Side-chain replacements in a minibinder against a bacterial ThiS family protein

The starting design is a 66-residue minibinder that rests its first and third helices against its target, a bacterial ThiS family protein.

Target: MKIILELFGASRDFSDKNILEFNLKSQITIKDFKGVLLNFIDETFNGNENFKKIINSSAFCSEDNEIISDNYKITKDQKIGIIPPIGGG

Starting design: DYYKSKDEIVKLASRFLKYVESEHGPMEELERAFQKFLRDIERFPNEPGRVFDEFIADLDRVLNAQ

Modelled complex:
Amino acid sequence: MKIILELFGASRDFSDKNILEFNLKSQITIKDFKGVLLNFIDETFNGNENFKKIINSSAFCSEDNEIISDNYKITKDQKIGIIPPIGGG
Amino acid sequence: DYYKSKDEIVKLASRFLKYVESEHGPMEELERAFQKFLRDIERFPNEPGRVFDEFIADLDRVLNAQ
């Protein structure tokens, strides 16, 4: 299962391109996908703490541009957007 | 190849505005940021991701100025 992660804002620092590509072996939730992203930061950026903070605090959106929660199940090849946090409140 | 088209990025921005307004209430400054985004997406049609990123940054600045 192929996921295209579209990078917005500060998350663009994760790649020289506007996207990252992940191949998943099973259906997982957004919560589990954040774990995949944290492992990518460990492998590629030596566990950069600011990048991990971005992942843990960002909004995620579906390819239909809906905000999706940690419980959203990734079931097919799709694009997912990561958007760093907006506003302090 | 994998980036959203102009129409898709406008839809994304509109939905994010609605999301922010649901959390913080409607604000004229947020609407002005969206109007700037609509102008910029037409001025820079080859850079929709950058224009969207600037829109998100504009929303952040408005909310942090409170």
């Amino acid at each position: 299962m192929k996921i295209i992660l579209e990078l917005f804002g500060a998350s663009r620092d994760f790649s020289d391109k506007n996207i990252l590509e992940f191949n998943l072996k099973s259906q997982i939730t957004i919560k589990d996908f954040k774990g995949v992203l944290l492992n990518f930061i460990d492998e590629t950026f030596n566990g950069n703490e600011n990048f991990k903070k971005i992942i843990n605090s960002s909004a995620f959106c579906s390819e239909d541009n809906e905000i999706i929660s940690d419980n959203y199940k990734i079931t097919k090849d799709q694009k997912i957007g990561i958007i760093p946090p907006i506003g302090g409140g | 190849d994998y980036y959203k088209s102009k129409d898709e990025i406008v839809k994304l921005a509109s939905r994010f505005l609605k999301y922010v307004e649901s959390e913080h209430g409607p604000m004229e400054e947020l609407e002005r940021a969206f109007q700037k985004f609509l102008r910029d997406i037409e001025r820079f049609p080859n850079e929709p991701g950058r224009v969207f990123d600037e829109f998100i940054a504009d929303l952040d600045r408005v909310l942090n100025a409170q």

Binder residues I9, L12, F16, Y19, F52, I56 and L63 cover a largely nonpolar surface that includes target F8, C61, I67, I83 and I86. Around it, binder K4, R15 and D53 form salt bridges with target E6, E66 and R12, respectively. All structures and outcomes here are computed predictions, untested by experiment. Each round makes one replacement in the reference, meaning the best design so far.

Q: Would D60→S, in helix 3, leave the binder binding the target any differently from the starting reference?

A: No, essentially no differently, by prediction. D60 hydrogen-bonds to the backbone of target G87, while serine bonds to the backbone of neighbouring I86 and rests against that residue. One backbone bond seems to substitute for the other, and the reference stays.

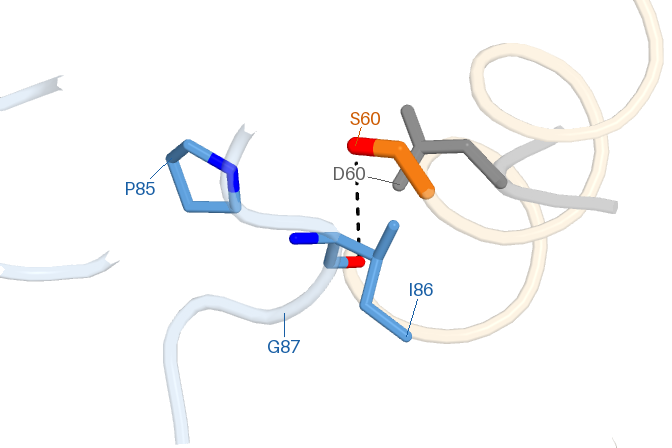
D60→S, with the old side chain in gray, the new one in orange and target P85, I86 and G87 in blue. Only one of the repeated predictions is pictured each time, with dashes for its possible hydrogen bonds; the text follows the consensus of the predictions, so the two can differ.

Q: True or false: L12→V, in helix 1, would boost the binder's affinity for the target.

A: False; predicted affinity falls steeply. L12 lies against target F8, C61 and N65, and with valine the binder cannot be placed reliably. Shorter and branched close to the backbone, valine probably cannot fill the same space. Leucine stays.

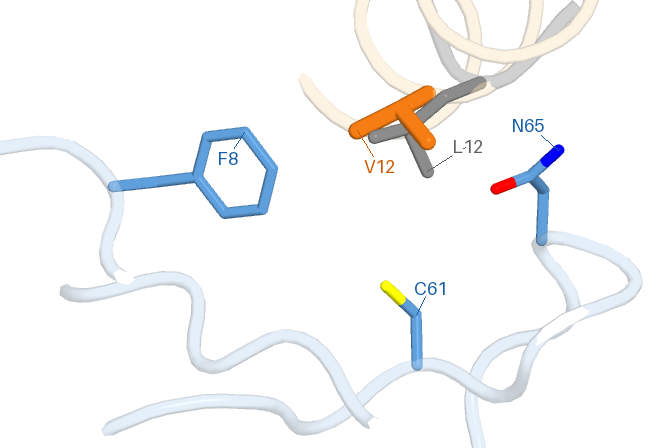
L12→V beside target F8, C61 and N65.

Q: Would the D60→H variant be a stronger or a weaker candidate for binding the target?

A: Weaker, the prediction suggests. Histidine touches target G87 but loses aspartate's hydrogen bond to its backbone. Unlike serine, it makes no substitute bond, which may explain the difference. D60 is kept.

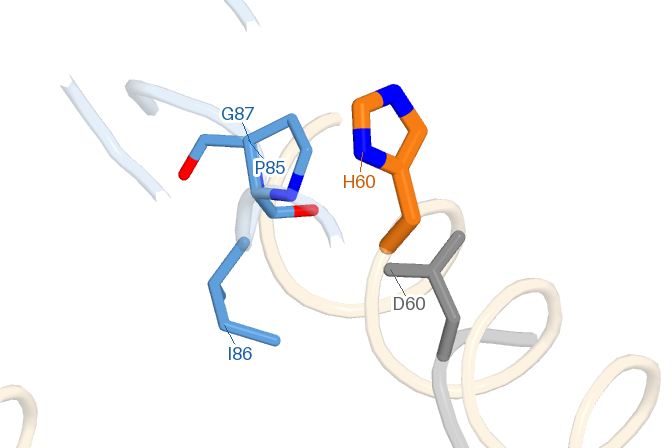
D60→H near target P85, I86 and G87.

Q: Suppose R15→N were present in helix 1. Would this design become a poorer binder?

A: No, a better one is predicted. Arginine lies along target N65 and E66, forming a salt bridge with the latter. Asparagine instead hydrogen-bonds to the backbone of target N65, and binder D60 gains contact with target I86. A short polar side chain may fit this target loop better than a long, flexible one. This variant becomes the reference.

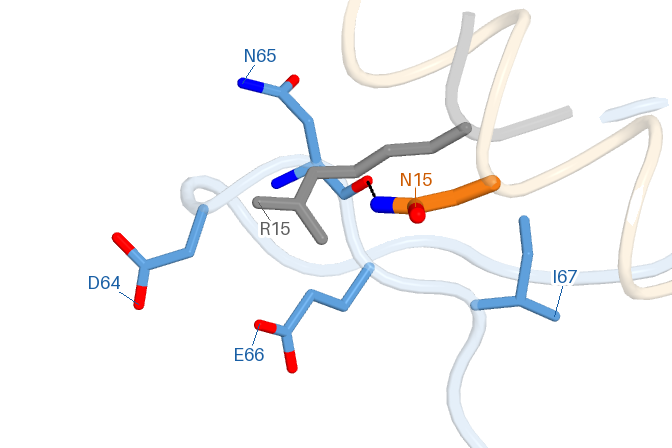
R15→N alongside target D64, N65, E66 and I67.

Q: Is the L12→T variant a stronger or weaker binder than the reference?

A: Much weaker, as modelled. In this reference, L12 reaches target I83 as well as F8, C61 and N65. Threonine yields no dependable binding arrangement, plausibly because it shares valine's short shape and brings a hydroxyl to a mostly nonpolar site. It is dropped.

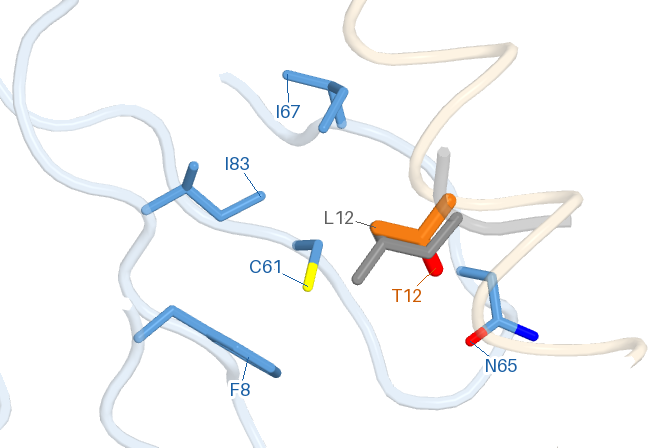
L12→T with target F8, C61, N65, I67 and I83.

Q: Would N15→Y leave the binder binding any differently from the reference?

A: Yes, it is predicted to bind far more weakly. The replacement removes the amide that bonds to the backbone of target N65, and the binder's placement becomes uncertain. Flexible arginine could be accommodated here, so the trouble may be tyrosine's broad, rigid ring. N15 remains.

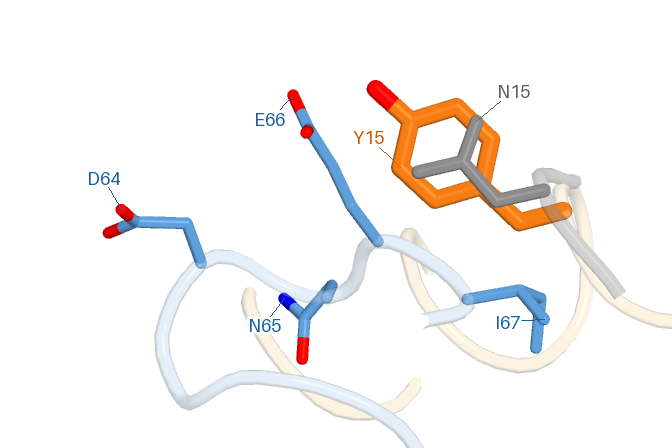
N15→Y alongside target D64, N65, E66 and I67.

Q: True or false: E8→P, in helix 1, would boost affinity for the target.

A: False; computed affinity goes down. E8 only grazes target N65. Proline's backbone hydrogen-bonds to that residue, but binder K4 loses both its salt bridge with target E6 and its hydrogen bond to target N65. Proline's constrained backbone may shift the nearby loop carrying K4. E8 stays.

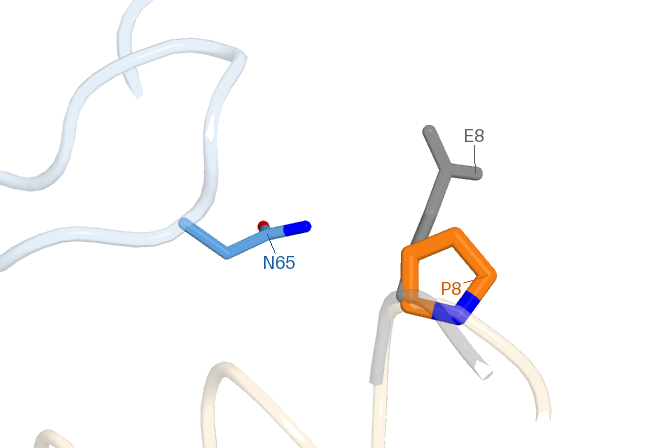
E8→P next to target N65.

Q: Would the L12→Q variant be a stronger or a weaker candidate?

A: Far weaker, by prediction. Leucine's fit against target F8, C61, N65 and I83 gives way to a complex too uncertain to interpret. Glutamine has ample length, so its polar amide is the likelier mismatch. The reference is unchanged.

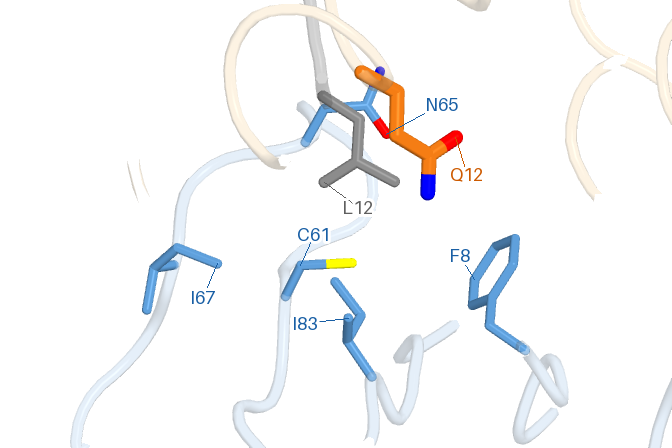
L12→Q with target F8, C61, N65, I67 and I83.

Q: Suppose F16→I were present in helix 1. Would the design bind more poorly?

A: Yes, it is expected to bind much more poorly. The ring spans target I67, I83 and I86, whereas isoleucine reaches only I83. Target I86 also gains contact with binder I56 and loses it with D60. Being nonpolar seems insufficient without the right reach, and F16 is retained.

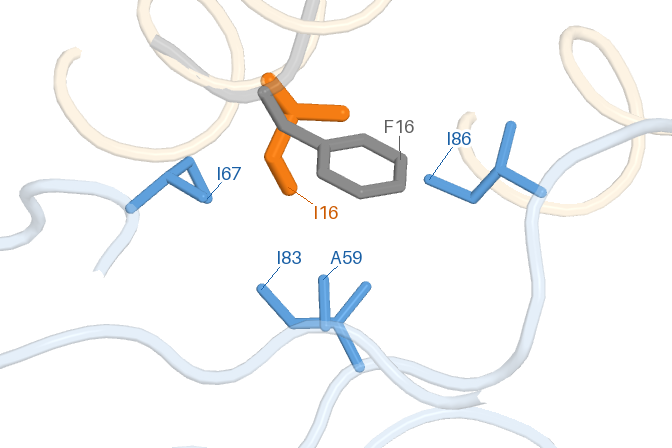
F16→I beside target A59, I67, I83 and I86.

Q: Is the variant with D53→I, in helix 3, a stronger or weaker binder than the reference?

A: Weaker, as computed. Aspartate hydrogen-bonds to the backbone of target G9 and pairs with target R12. Isoleucine can do neither, and the binder sits differently, with I53 against target N65, I67 and I83. Aspartate, which stays, may help set the binder's orientation.

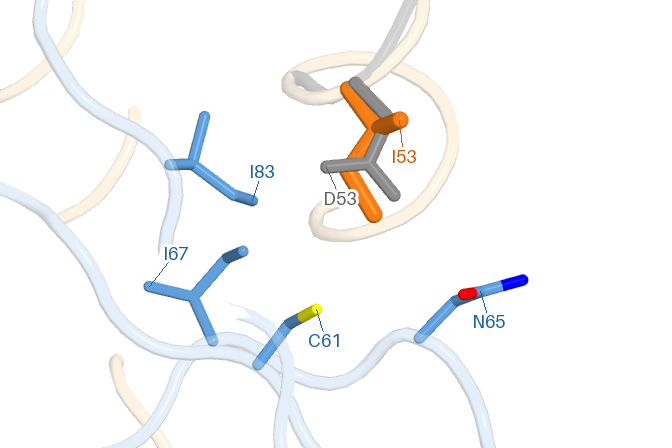
D53→I with target C61, N65, I67 and I83, the old binder superimposed on the new pose.

Q: Would L12→S make any difference to binding?

A: Yes, predicted binding is far weaker. Serine is small and polar, so it probably leaves bare much of the surface that leucine covers on target F8, C61, N65 and I83. No trustworthy placement emerges in this round, and leucine is kept.

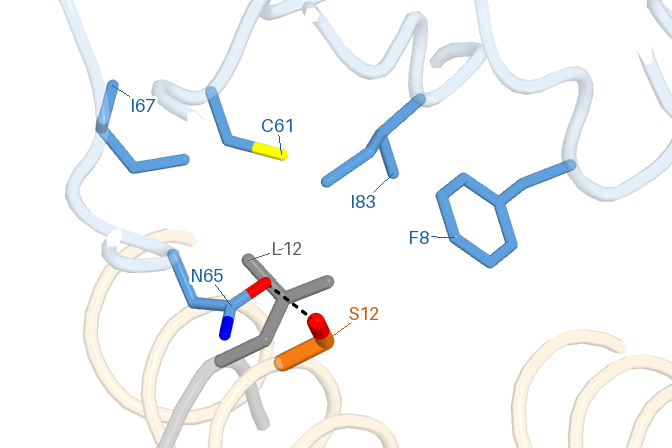
L12→S with target F8, C61, N65, I67 and I83.

Q: True or false: E8→Y would raise the binder's affinity.

A: False; modelled affinity drops sharply. Where glutamate just brushes target N65, tyrosine lies against target E63 and N65 and bonds to the backbone of S62. Binder N64 also gains a bond to the backbone of target G88. However, hydrogen bonds disappear between binder K4 and target N65, and between binder K11 and the backbone of target D64. These losses may outweigh the gains, though the contacts do not readily explain so large a fall. E8 remains.

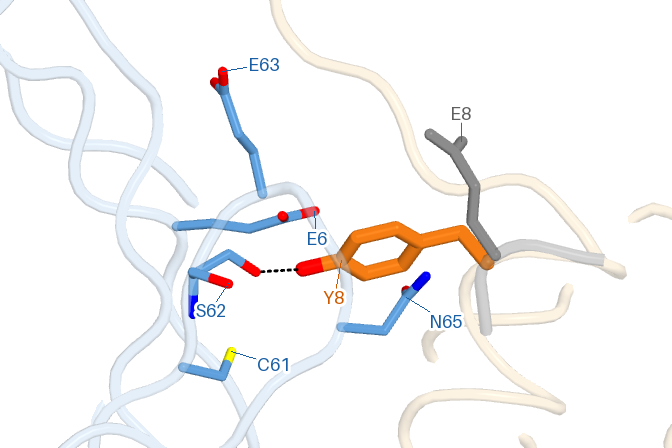
E8→Y among target E6, C61, S62, E63 and N65.

Q: Would F52→L, in helix 3, make a stronger or a weaker candidate?

A: A much weaker one, the prediction suggests. F52 touches both target F8 and I83, while leucine keeps only F8. A new contact between binder Y2 and target I4 apparently does not compensate. The larger ring seems necessary to span this patch, and it stays.

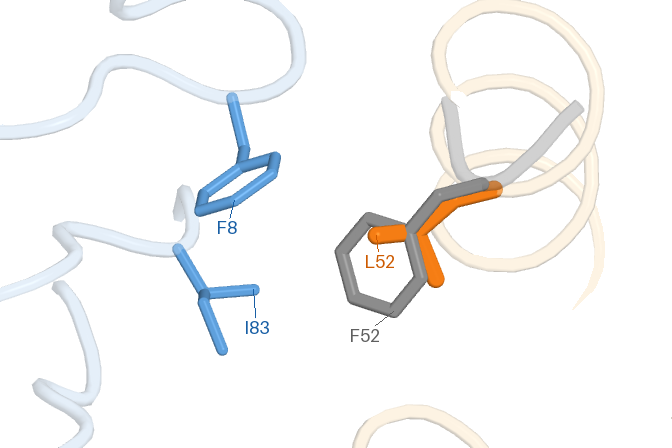
F52→L beside target F8 and I83.

Q: Suppose F16→L were present. Would this design become a poorer binder?

A: No, it is predicted to be about as good as before. Leucine gives up target I67 but holds I83 and I86. Elsewhere, binder Y3 gains a hydrogen bond to target N18, binder I56 meets target I86, and binder Y19 leaves target A59. Leucine may outperform isoleucine because it still reaches target I86 and suits a helix better. The reference keeps F16.

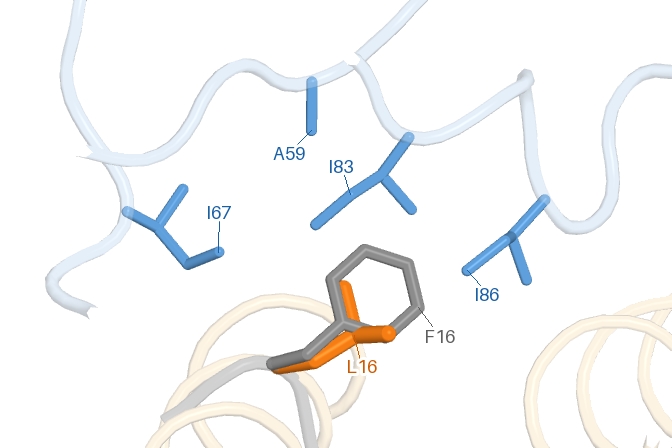
F16→L beside target A59, I67, I83 and I86.

Q: Is the variant with K4→E, in the binder's opening loop, stronger or weaker than the reference?

A: Weaker, by prediction. Lysine forms a salt bridge with target E6, touches target F8 and N65, and hydrogen-bonds to N65. Glutamate makes no lasting contact, plausibly because target E6 repels it. Although binder Y2 picks up target I4, the replacement is not kept.

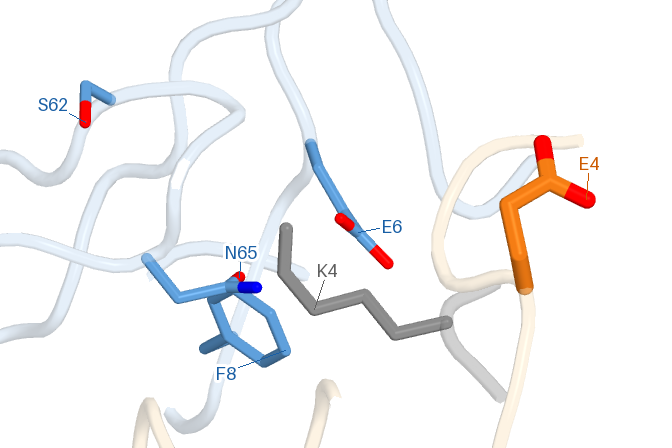
K4→E near target E6, F8, S62 and N65.

Q: Would D53→V leave the binder binding any differently from the reference?

A: Yes, far more weakly, as modelled. Valine touches target G9 but loses the bond to its backbone and the salt bridge with target R12. Binder L12 also slips off target I83. As with isoleucine, a nonpolar side chain seems a poor match for these polar partners. D53 stays.

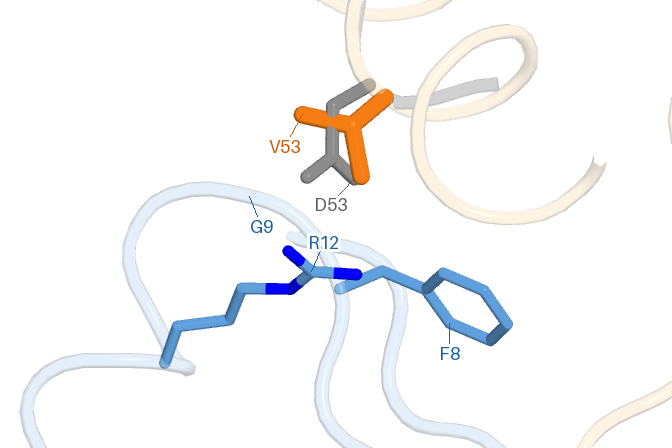
D53→V beside target F8, G9 and R12.

Q: True or false: N64→R, at the end of helix 3, would boost affinity.

A: True, predicted affinity goes up. Both side chains rest against target G87, so the local contacts do not explain the gain. Farther away, binder Y2 gains contact with target I4 and a backbone hydrogen bond to target K79, while binder K4 comes near K79's like charge. R64 joins N15 in the reference.

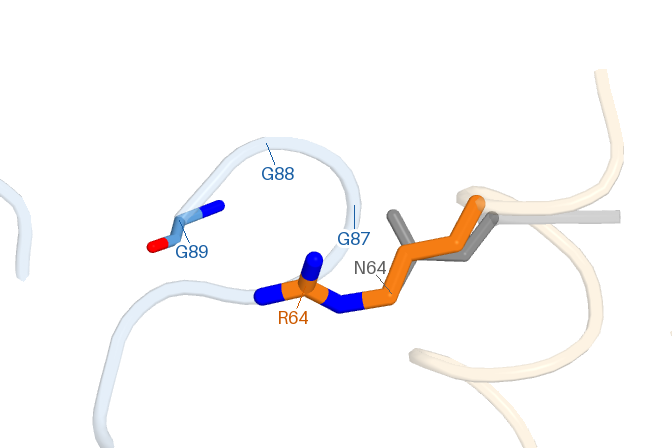
N64→R near target G87, G88 and G89.

Q: Would Y3→G, in the opening loop, make a stronger or a weaker candidate?

A: Stronger, it seems from the prediction. Tyrosine scarcely meets target N18, and glycine only skims target E6 and K79. Binder G49 loses its backbone hydrogen bond to target R12. These contacts do not account for the improvement, though a more flexible loop might settle more easily. G3 is carried into the reference.

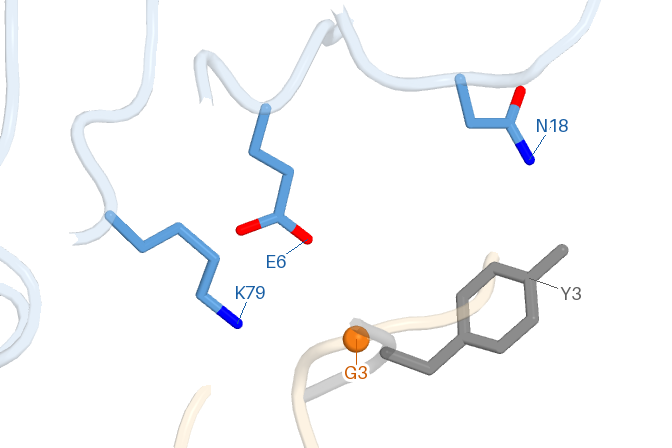
Y3→G near target E6, N18 and K79.

Q: Suppose L12→Q were present alongside G3, N15 and R64. Would this design become a poorer binder?

A: Yes, a far poorer one is predicted. L12 still contacts target F8, C61, N65 and I83, and glutamine again leaves the binder without a reliable position. The replacements near the chain ends apparently do not ease the need for leucine, which stays.

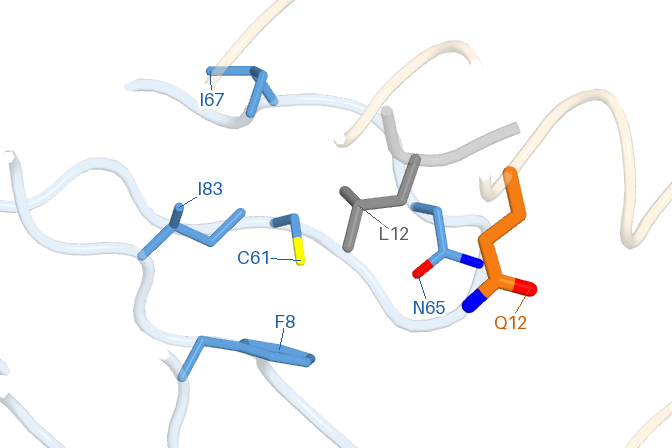
L12→Q with target F8, C61, N65, I67 and I83.

The best design of the series carries Y3→G, R15→N and N64→R. It is predicted to bind far better than the start, and its interface is modelled with confidence.

Best design: DYGKSKDEIVKLASNFLKYVESEHGPMEELERAFQKFLRDIERFPNEPGRVFDEFIADLDRVLRAQ

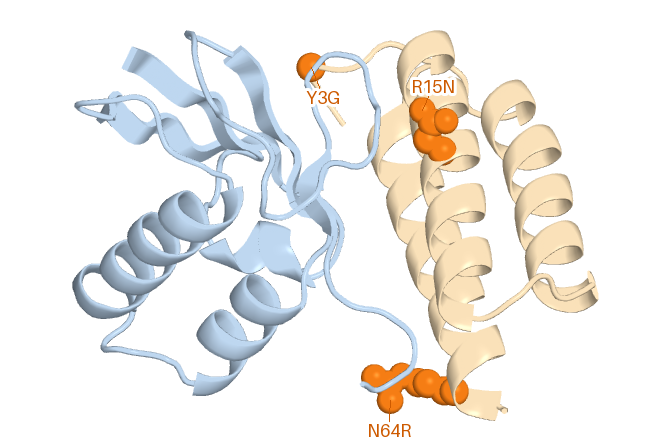
The whole final complex, with the target in pale blue, the binder in pale orange and Y3→G, R15→N and N64→R as orange spheres.

The predictions favor a binder that closely covers target F8, C61, I67, I83 and I86. That means leucine at binder position 12, phenylalanine at 52, and phenylalanine or leucine at 16. Binder I9, Y19, V20, I56, L59 and L63 complete this nonpolar face, though no round tests them.

At the rim, they favor lysine at binder position 4 for target E6 and N65, aspartate at 53 for target G9 and R12, and asparagine at 15 for the backbone of target N65. Binder position 60 accepts aspartate or serine, each able to bond to the target's backbone. Glycine at 3 and arginine at 64 are also favored, for less certain reasons.

The predictions argue against shorter or polar side chains at binder position 12, isoleucine at 16, leucine at 52 and nonpolar replacements at 53. They also disfavor a reversed charge at 4, proline at 8, tyrosine at 8 or 15, and histidine at 60.